The binder covered a mostly helical surface of the KEOPS complex Pcc1-like subunit from a Euryarchaeota archaeon. A helical stretch near the target's N-terminus and another near its C-terminus formed the site, which mixed nonpolar and charged side chains.

Target sequence: MQKAFLEFHHPRADVIERALKPESAEPMPKTSVRISKDGDRITLDIESQDMNGLRAAINSYLRWIDMTVRITDRIGE

The starting design was a 90-residue minibinder: EKLYLLTKDGEEKEFENYKELVKFLKEQFPDPEERKKRIKLAYRIYELVDDPKAQEKLFNYLANFIAAEFGEDKIPKSKKELKEFMEKLQ

This is the structural model for those sequences.
Amino acid sequence: MQKAFLEFHHPRADVIERALKPESAEPMPKTSVRISKDGDRITLDIESQDMNGLRAAINSYLRWIDMTVRITDRIGE
Amino acid sequence: EKLYLLTKDGEEKEFENYKELVKFLKEQFPDPEERKKRIKLAYRIYELVDDPKAQEKLFNYLANFIAAEFGEDKIPKSKKELKEFMEKLQ
Repeated sequence: MQKAFLEFHHPRADVIERALKPESAEPMPKTSVRISKDGDRITLDIESQDMNGLRAAINSYLRWIDMTVRITDRIGE
Repeated sequence: EKLYLLTKDGEEKEFENYKELVKFLKEQFPDPEERKKRIKLAYRIYELVDDPKAQEKLFNYLANFIAAEFGEDKIPKSKKELKEFMEKLQ
């Protein structure tokens, strides 16, 4: 079992976490992603049965996070 | 009046028409999968925010990406049309 932990902080973590949650519920073979929030802190727990799946999941969620944060920063202000 | 696009770096750029805007948008965001993801994410954020100014900015953001992916004639003209468009897209 391959694991990754991503953590970042944002003043609008409630919006970001809710925007990202539907994507984490999409089925990914051999891979699971759990998103949680504590105040301004967002964490992602990524698990995959192999390293290729883990790398793919990490890359996808980094792109999703970047998109979501940039949209939120420019529009919420 | 003028059209405005939020660039990759978070700045606003002016355009005279959607043809030029869409050309630039596709240069900034060349991956069609990424552009479709931005439509879905922007709409989720649109549904989560209550501020009318933020909703207006999000609607403009969505209009630009919808024009790029589906054509200018497909741009929703109201909150109701946007919801219907996004339901069909899913």

Every gain, loss and neutral result described here, like every structure, was computed rather than measured. Each variant was made from the best design so far and compared with it.

The variant p.Gly10Arg/p.Lys37Arg/p.Ala42Lys ranked lower than the starting design. Binder Gly10, in the second strand, had made a backbone hydrogen bond to target Arg74. In the binder's second helix, Lys37 had rested on target Trp64 and Met67, and Ala42 had grazed target Ile71. The variant could not be placed reliably on the target. A long, charged lysine near that isoleucine may have fitted poorly, but the mutations' effects could not be separated.

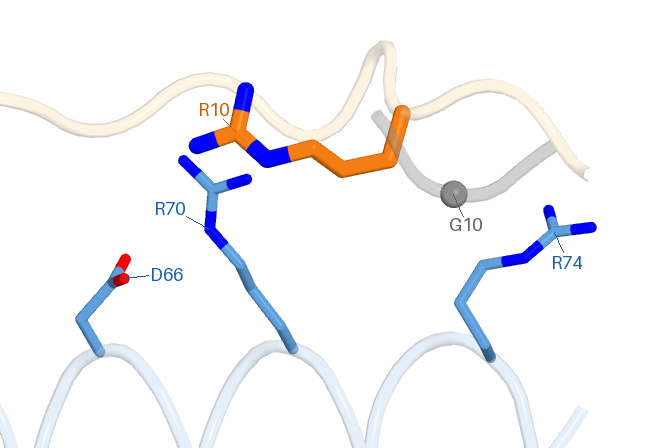
The p.Gly10Arg mutation, laid onto the earlier design's pose, with the old residue in gray, the new one in orange and target Asp66, Arg70 and Arg74 in blue. Only one of the repeated predictions is pictured each time, with dashes for its possible hydrogen bonds; the text counts only contacts that most of the models share.

With p.Arg44Glu, predicted binding was weaker. Binder Arg44, in the second helix, had lain against target Ala19, Pro22 and Glu23, forming a salt bridge with the glutamate. No dependable complex emerged for the variant, but reversing the charge plausibly turned that attraction into repulsion.

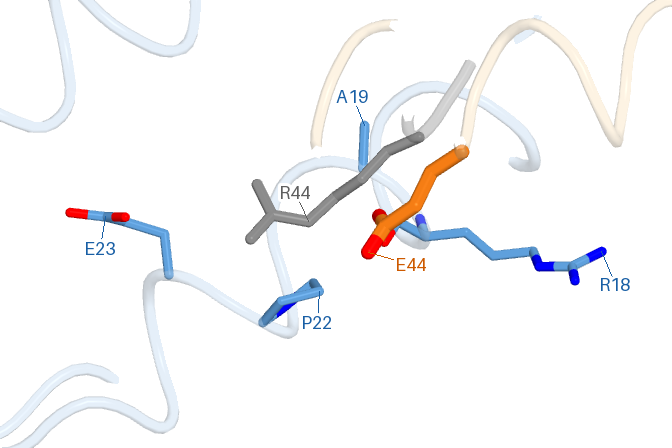
The p.Arg44Glu mutation beside target Arg18, Ala19, Pro22 and Glu23.

The mutation p.Leu48Trp was computed to be unfavorable. Binder Leu48, late in the second helix, had touched target Arg18 and Ala19. The indole may have been too bulky for this spot, although the variant's binding geometry was too uncertain to show it.

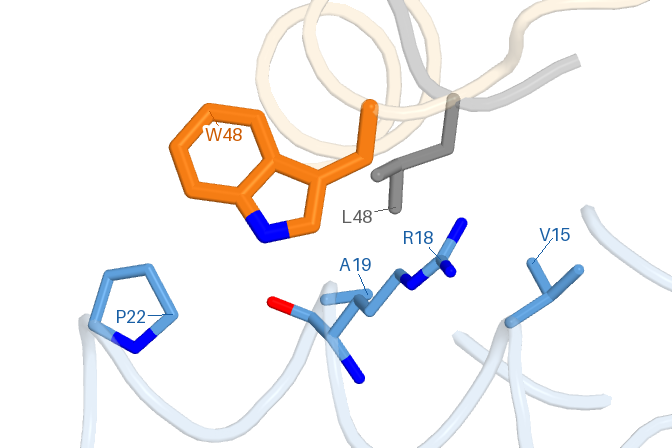
The p.Leu48Trp mutation with target Val15, Arg18, Ala19 and Pro22.

For p.Lys37Glu, predicted affinity was higher, and the variant became the best design so far. Like the lysine, the glutamate in the binder's second helix lay against target Trp64 and Met67, but it added a salt bridge to target Arg63 and a hydrogen bond to Trp64. A carboxylate probably suited the neighboring arginine better than another positive charge had. The gain came even though binder Lys8 and Gly10 lost their backbone hydrogen bonds to the target.

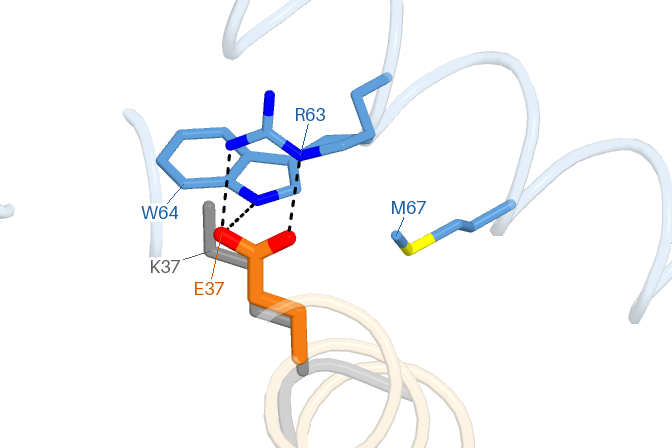
The p.Lys37Glu mutation near target Arg63, Trp64 and Met67.

Added to the design carrying Glu37, p.Arg44Met ranked lower. In this background binder Arg44 had touched only target Ala19 and Pro22, and methionine did the same. Binder Leu41 gained contact with target Thr68 and Ile71, but binder Glu37 lost its hydrogen bond to target Trp64, and both it and binder Glu34 left target Met67. Preserving the local nonpolar contacts was apparently not enough to replace arginine.

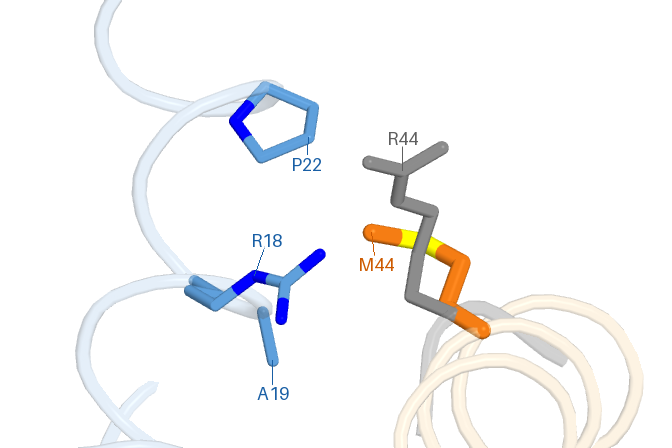
The p.Arg44Met mutation with target Arg18, Ala19 and Pro22.

The p.Arg38Trp variant was expected to be a much stronger binder and was carried forward. Arginine at this second-helix position had reached only target Met67, whereas tryptophan spanned Met67 and Ile71. A broad aromatic ring probably covered this nonpolar patch better than a flexible, charged side chain. Binder Asp9 and Gly10 also gained backbone hydrogen bonds to target Arg70 and Arg74, respectively. Binder Leu6 replaced Tyr61 against target Ile71, and binder Glu37 lost touch with target Met67.

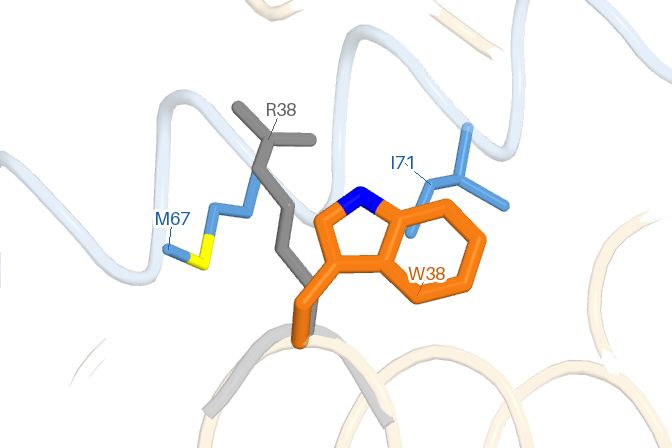
The p.Arg38Trp mutation beside target Met67 and Ile71.

The combination p.Asp9Glu/p.Leu21Ala/p.Lys40Arg ranked higher, and all three mutations joined Glu37 and Trp38 in the best design so far. Binder Glu9 kept the loop's backbone hydrogen bond to target Arg70. Positions 21 and 40, in the binder's first and second helices, had no persistent target contact before or after. Elsewhere, binder Phe29 met target Met67, binder Glu34 traded that methionine for a salt bridge with target Arg63, and binder Arg44 gained a hydrogen bond to the backbone of target Ala19. The benefit may have been indirect and could not be assigned to any one mutation.

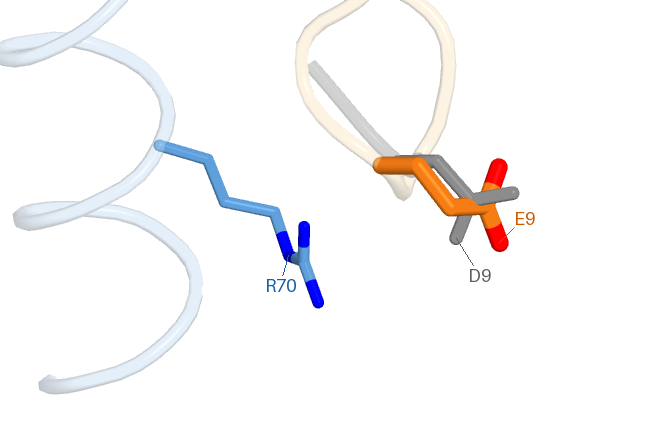
The p.Asp9Glu mutation next to target Arg70.

With p.Arg44Val, predicted affinity was lower. Valine still touched target Ala19 but gave up the hydrogen bond to its backbone, the contact with target Pro22 and the salt bridge to target Glu23. It seemed to lack both the reach and the polar tip that arginine supplied.

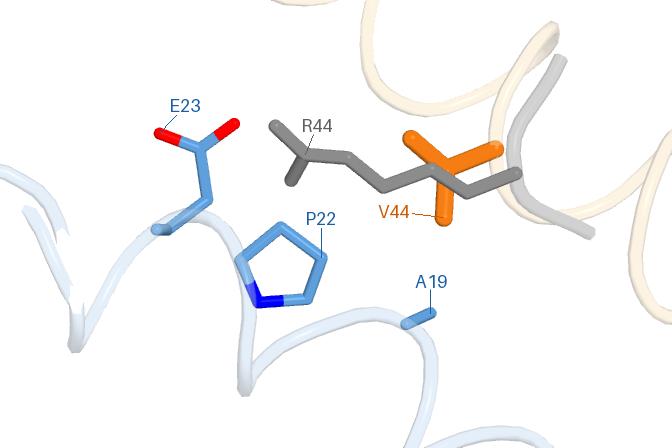
The p.Arg44Val mutation with target Ala19, Pro22 and Glu23.

The variant p.Lys57Gln/p.Leu62Ala/p.Asn64Ala, in the binder's third helix, ranked far lower. Binder Lys57 had leaned on target Ile75 and hydrogen-bonded to the backbone of target Glu77, while glutamine only brushed target Arg74 and Ile75. Binder positions 62 and 64 had no lasting target contact in either design. Among other shifts, binder Glu9 lost its bond to target Arg70, and binder Phe29 left target Met67. Losing the lysine's hold, weakening the binder's own packing, or both could have been responsible.

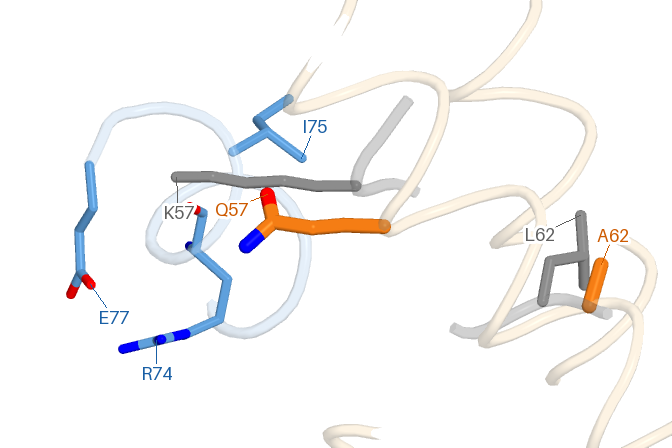
The p.Lys57Gln and p.Leu62Ala mutations with target Arg74, Ile75 and Glu77.

The mutation p.Ala42Thr was computed to be strongly unfavorable. Threonine pressed against target Ile71, which alanine had only skimmed. Meanwhile, binder Leu58 lost that isoleucine, and binder Lys57 lost its contacts with target Ile75 and Glu77. The branched side chain may have crowded the third helix away, so that one new contact cost several existing ones.

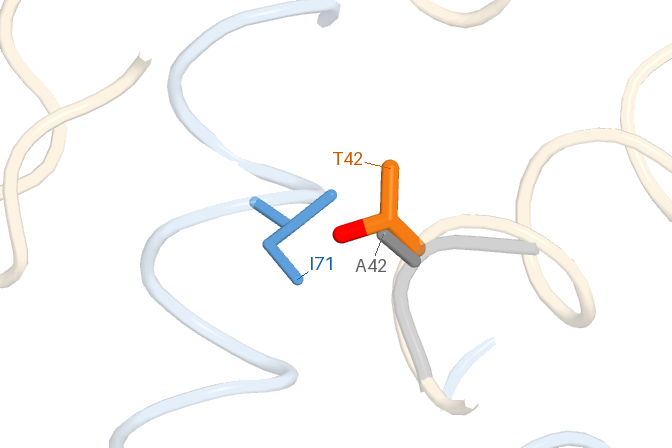
The p.Ala42Thr mutation beside target Ile71.

For p.Leu6Ala/p.Arg44Gln/p.Leu48Glu, predicted binding was much weaker. Binder Leu6, in the first strand, had lain along target Arg74, binder Arg44 had paired with target Glu23, and binder Leu48 had covered target Val15, Arg18 and Ala19. The variant had no trustworthy placement. Trimming one leucine, neutralizing the arginine and putting a charge on a partly nonpolar patch could each have contributed.

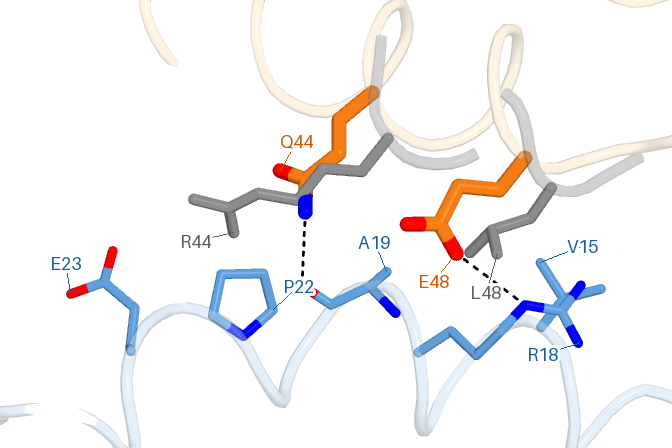
The p.Arg44Gln and p.Leu48Glu mutations with target Val15, Arg18, Ala19, Pro22 and Glu23.

The p.Leu5Val variant ranked about the same and was not kept. Neither side chain at this first-strand position steadily engaged the target, which fitted the neutral result. A salt bridge appeared between binder Arg40 and target Glu23, while the one between binder Glu34 and target Arg63 disappeared, along with some packing.

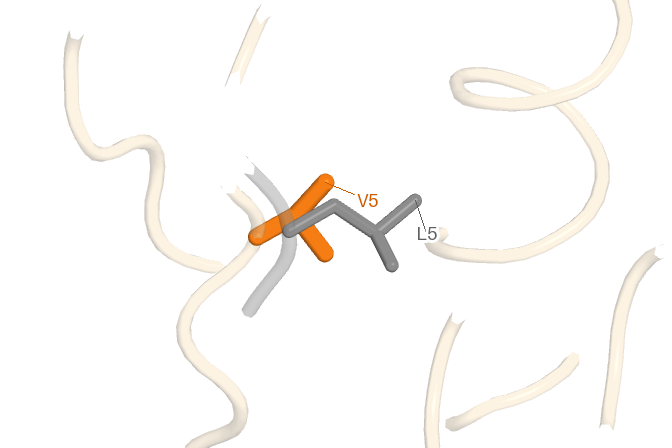
The p.Leu5Val mutation, with no target residue near enough to be drawn.

With p.Ala54Ile, the design was expected to be a weaker binder. Both side chains at this third-helix position touched target Ile75, so the added bulk found no new partner. Binder Arg44 and Lys57 lost their hydrogen bonds to the target backbone, and binder Leu48 slipped off target Val15, suggesting that isoleucine had shifted how the binder sat.

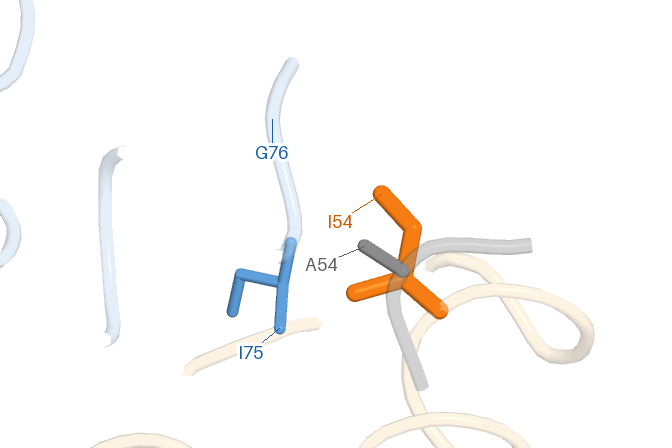
The p.Ala54Ile mutation near target Ile75 and Gly76.

The combination p.Arg44Met/p.Ile45Leu/p.Tyr61Asp ranked far lower. Binder Ile45, in the second helix, had nestled among target Val15, Thr68 and Ile71, and binder Tyr61, in the third, had covered target Arg74 and Ile75. The new complex could not be modelled with confidence. Methionine at binder position 44 had already been unfavorable alone in an earlier background, and reshaping position 45 or removing the aromatic ring may have added to the loss.

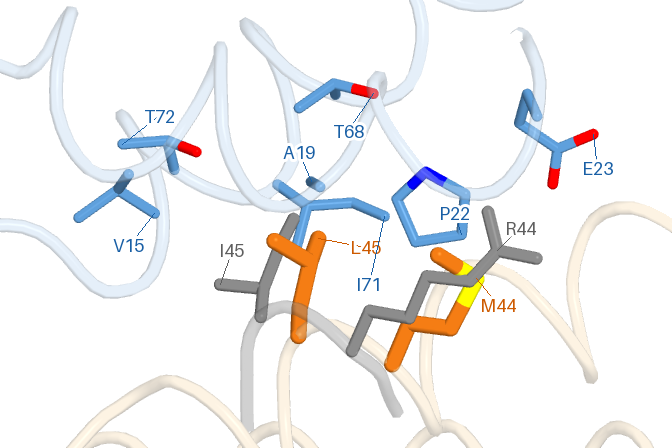
The p.Ile45Leu and p.Arg44Met mutations with target Val15, Ala19, Pro22, Glu23, Thr68, Ile71 and Thr72.

The mutation p.Leu6Met left predicted affinity essentially unchanged and was not adopted. Methionine kept the leucine's contact with target Arg74 and extended to target Arg70 and Ile71. Lost packing between binder Arg44 and target Glu23, and between binder Tyr61 and target Ile75, may have offset this.

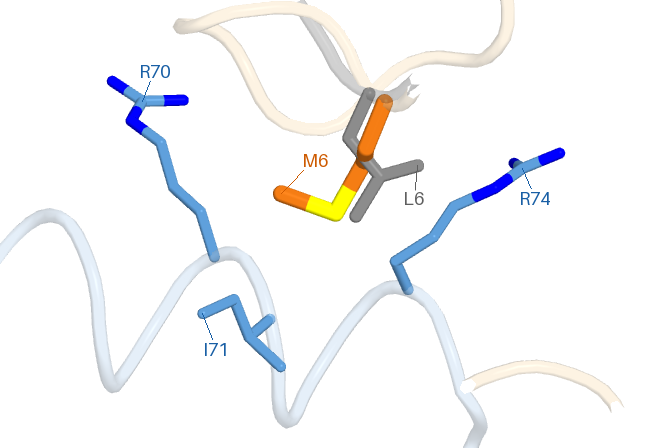
The p.Leu6Met mutation with target Arg70, Ile71 and Arg74.

The p.Glu11Arg variant was computed to be neutral and was not retained. Binder Glu11, in the second strand, had made only glancing contact with target Arg74, and arginine found no stable partner on the target. Binder Tyr61 gained a hydrogen bond to target Arg74 without evident benefit.

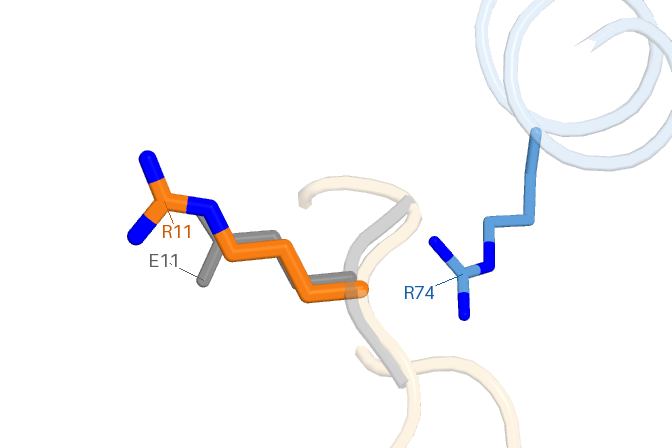
The p.Glu11Arg mutation near target Arg74.

The best design overall carried p.Asp9Glu/p.Leu21Ala/p.Lys37Glu/p.Arg38Trp/p.Lys40Arg. It ranked far higher than the start, and its interface was predicted with confidence.

Final sequence: EKLYLLTKEGEEKEFENYKEAVKFLKEQFPDPEERKEWIRLAYRIYELVDDPKAQEKLFNYLANFIAAEFGEDKIPKSKKELKEFMEKLQ

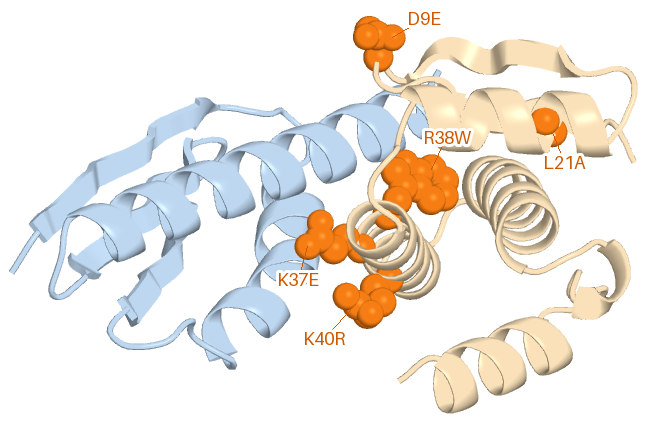
The final complex, with the target in pale blue, the binder in pale orange and side chains that differ from the start as orange spheres.

The predictions favored an interface carried by the binder's second helix: an acid at position 37 for target Arg63 and Trp64, a large aromatic at 38 over target Met67 and Ile71, and arginine at 44 for target Ala19 and Glu23. Aliphatic side chains at binder positions 41, 45 and 48 filled the nonpolar middle. Binder Lys57, Leu58 and Tyr61 gathered around target Ile75, while the backbone of binder residues 8 to 10 held target Arg70 and Arg74. The predictions disfavored replacing binder Arg44, putting tryptophan at 48, or enlarging the alanines at 42 and 54, where small side chains appeared to let the surrounding contacts form.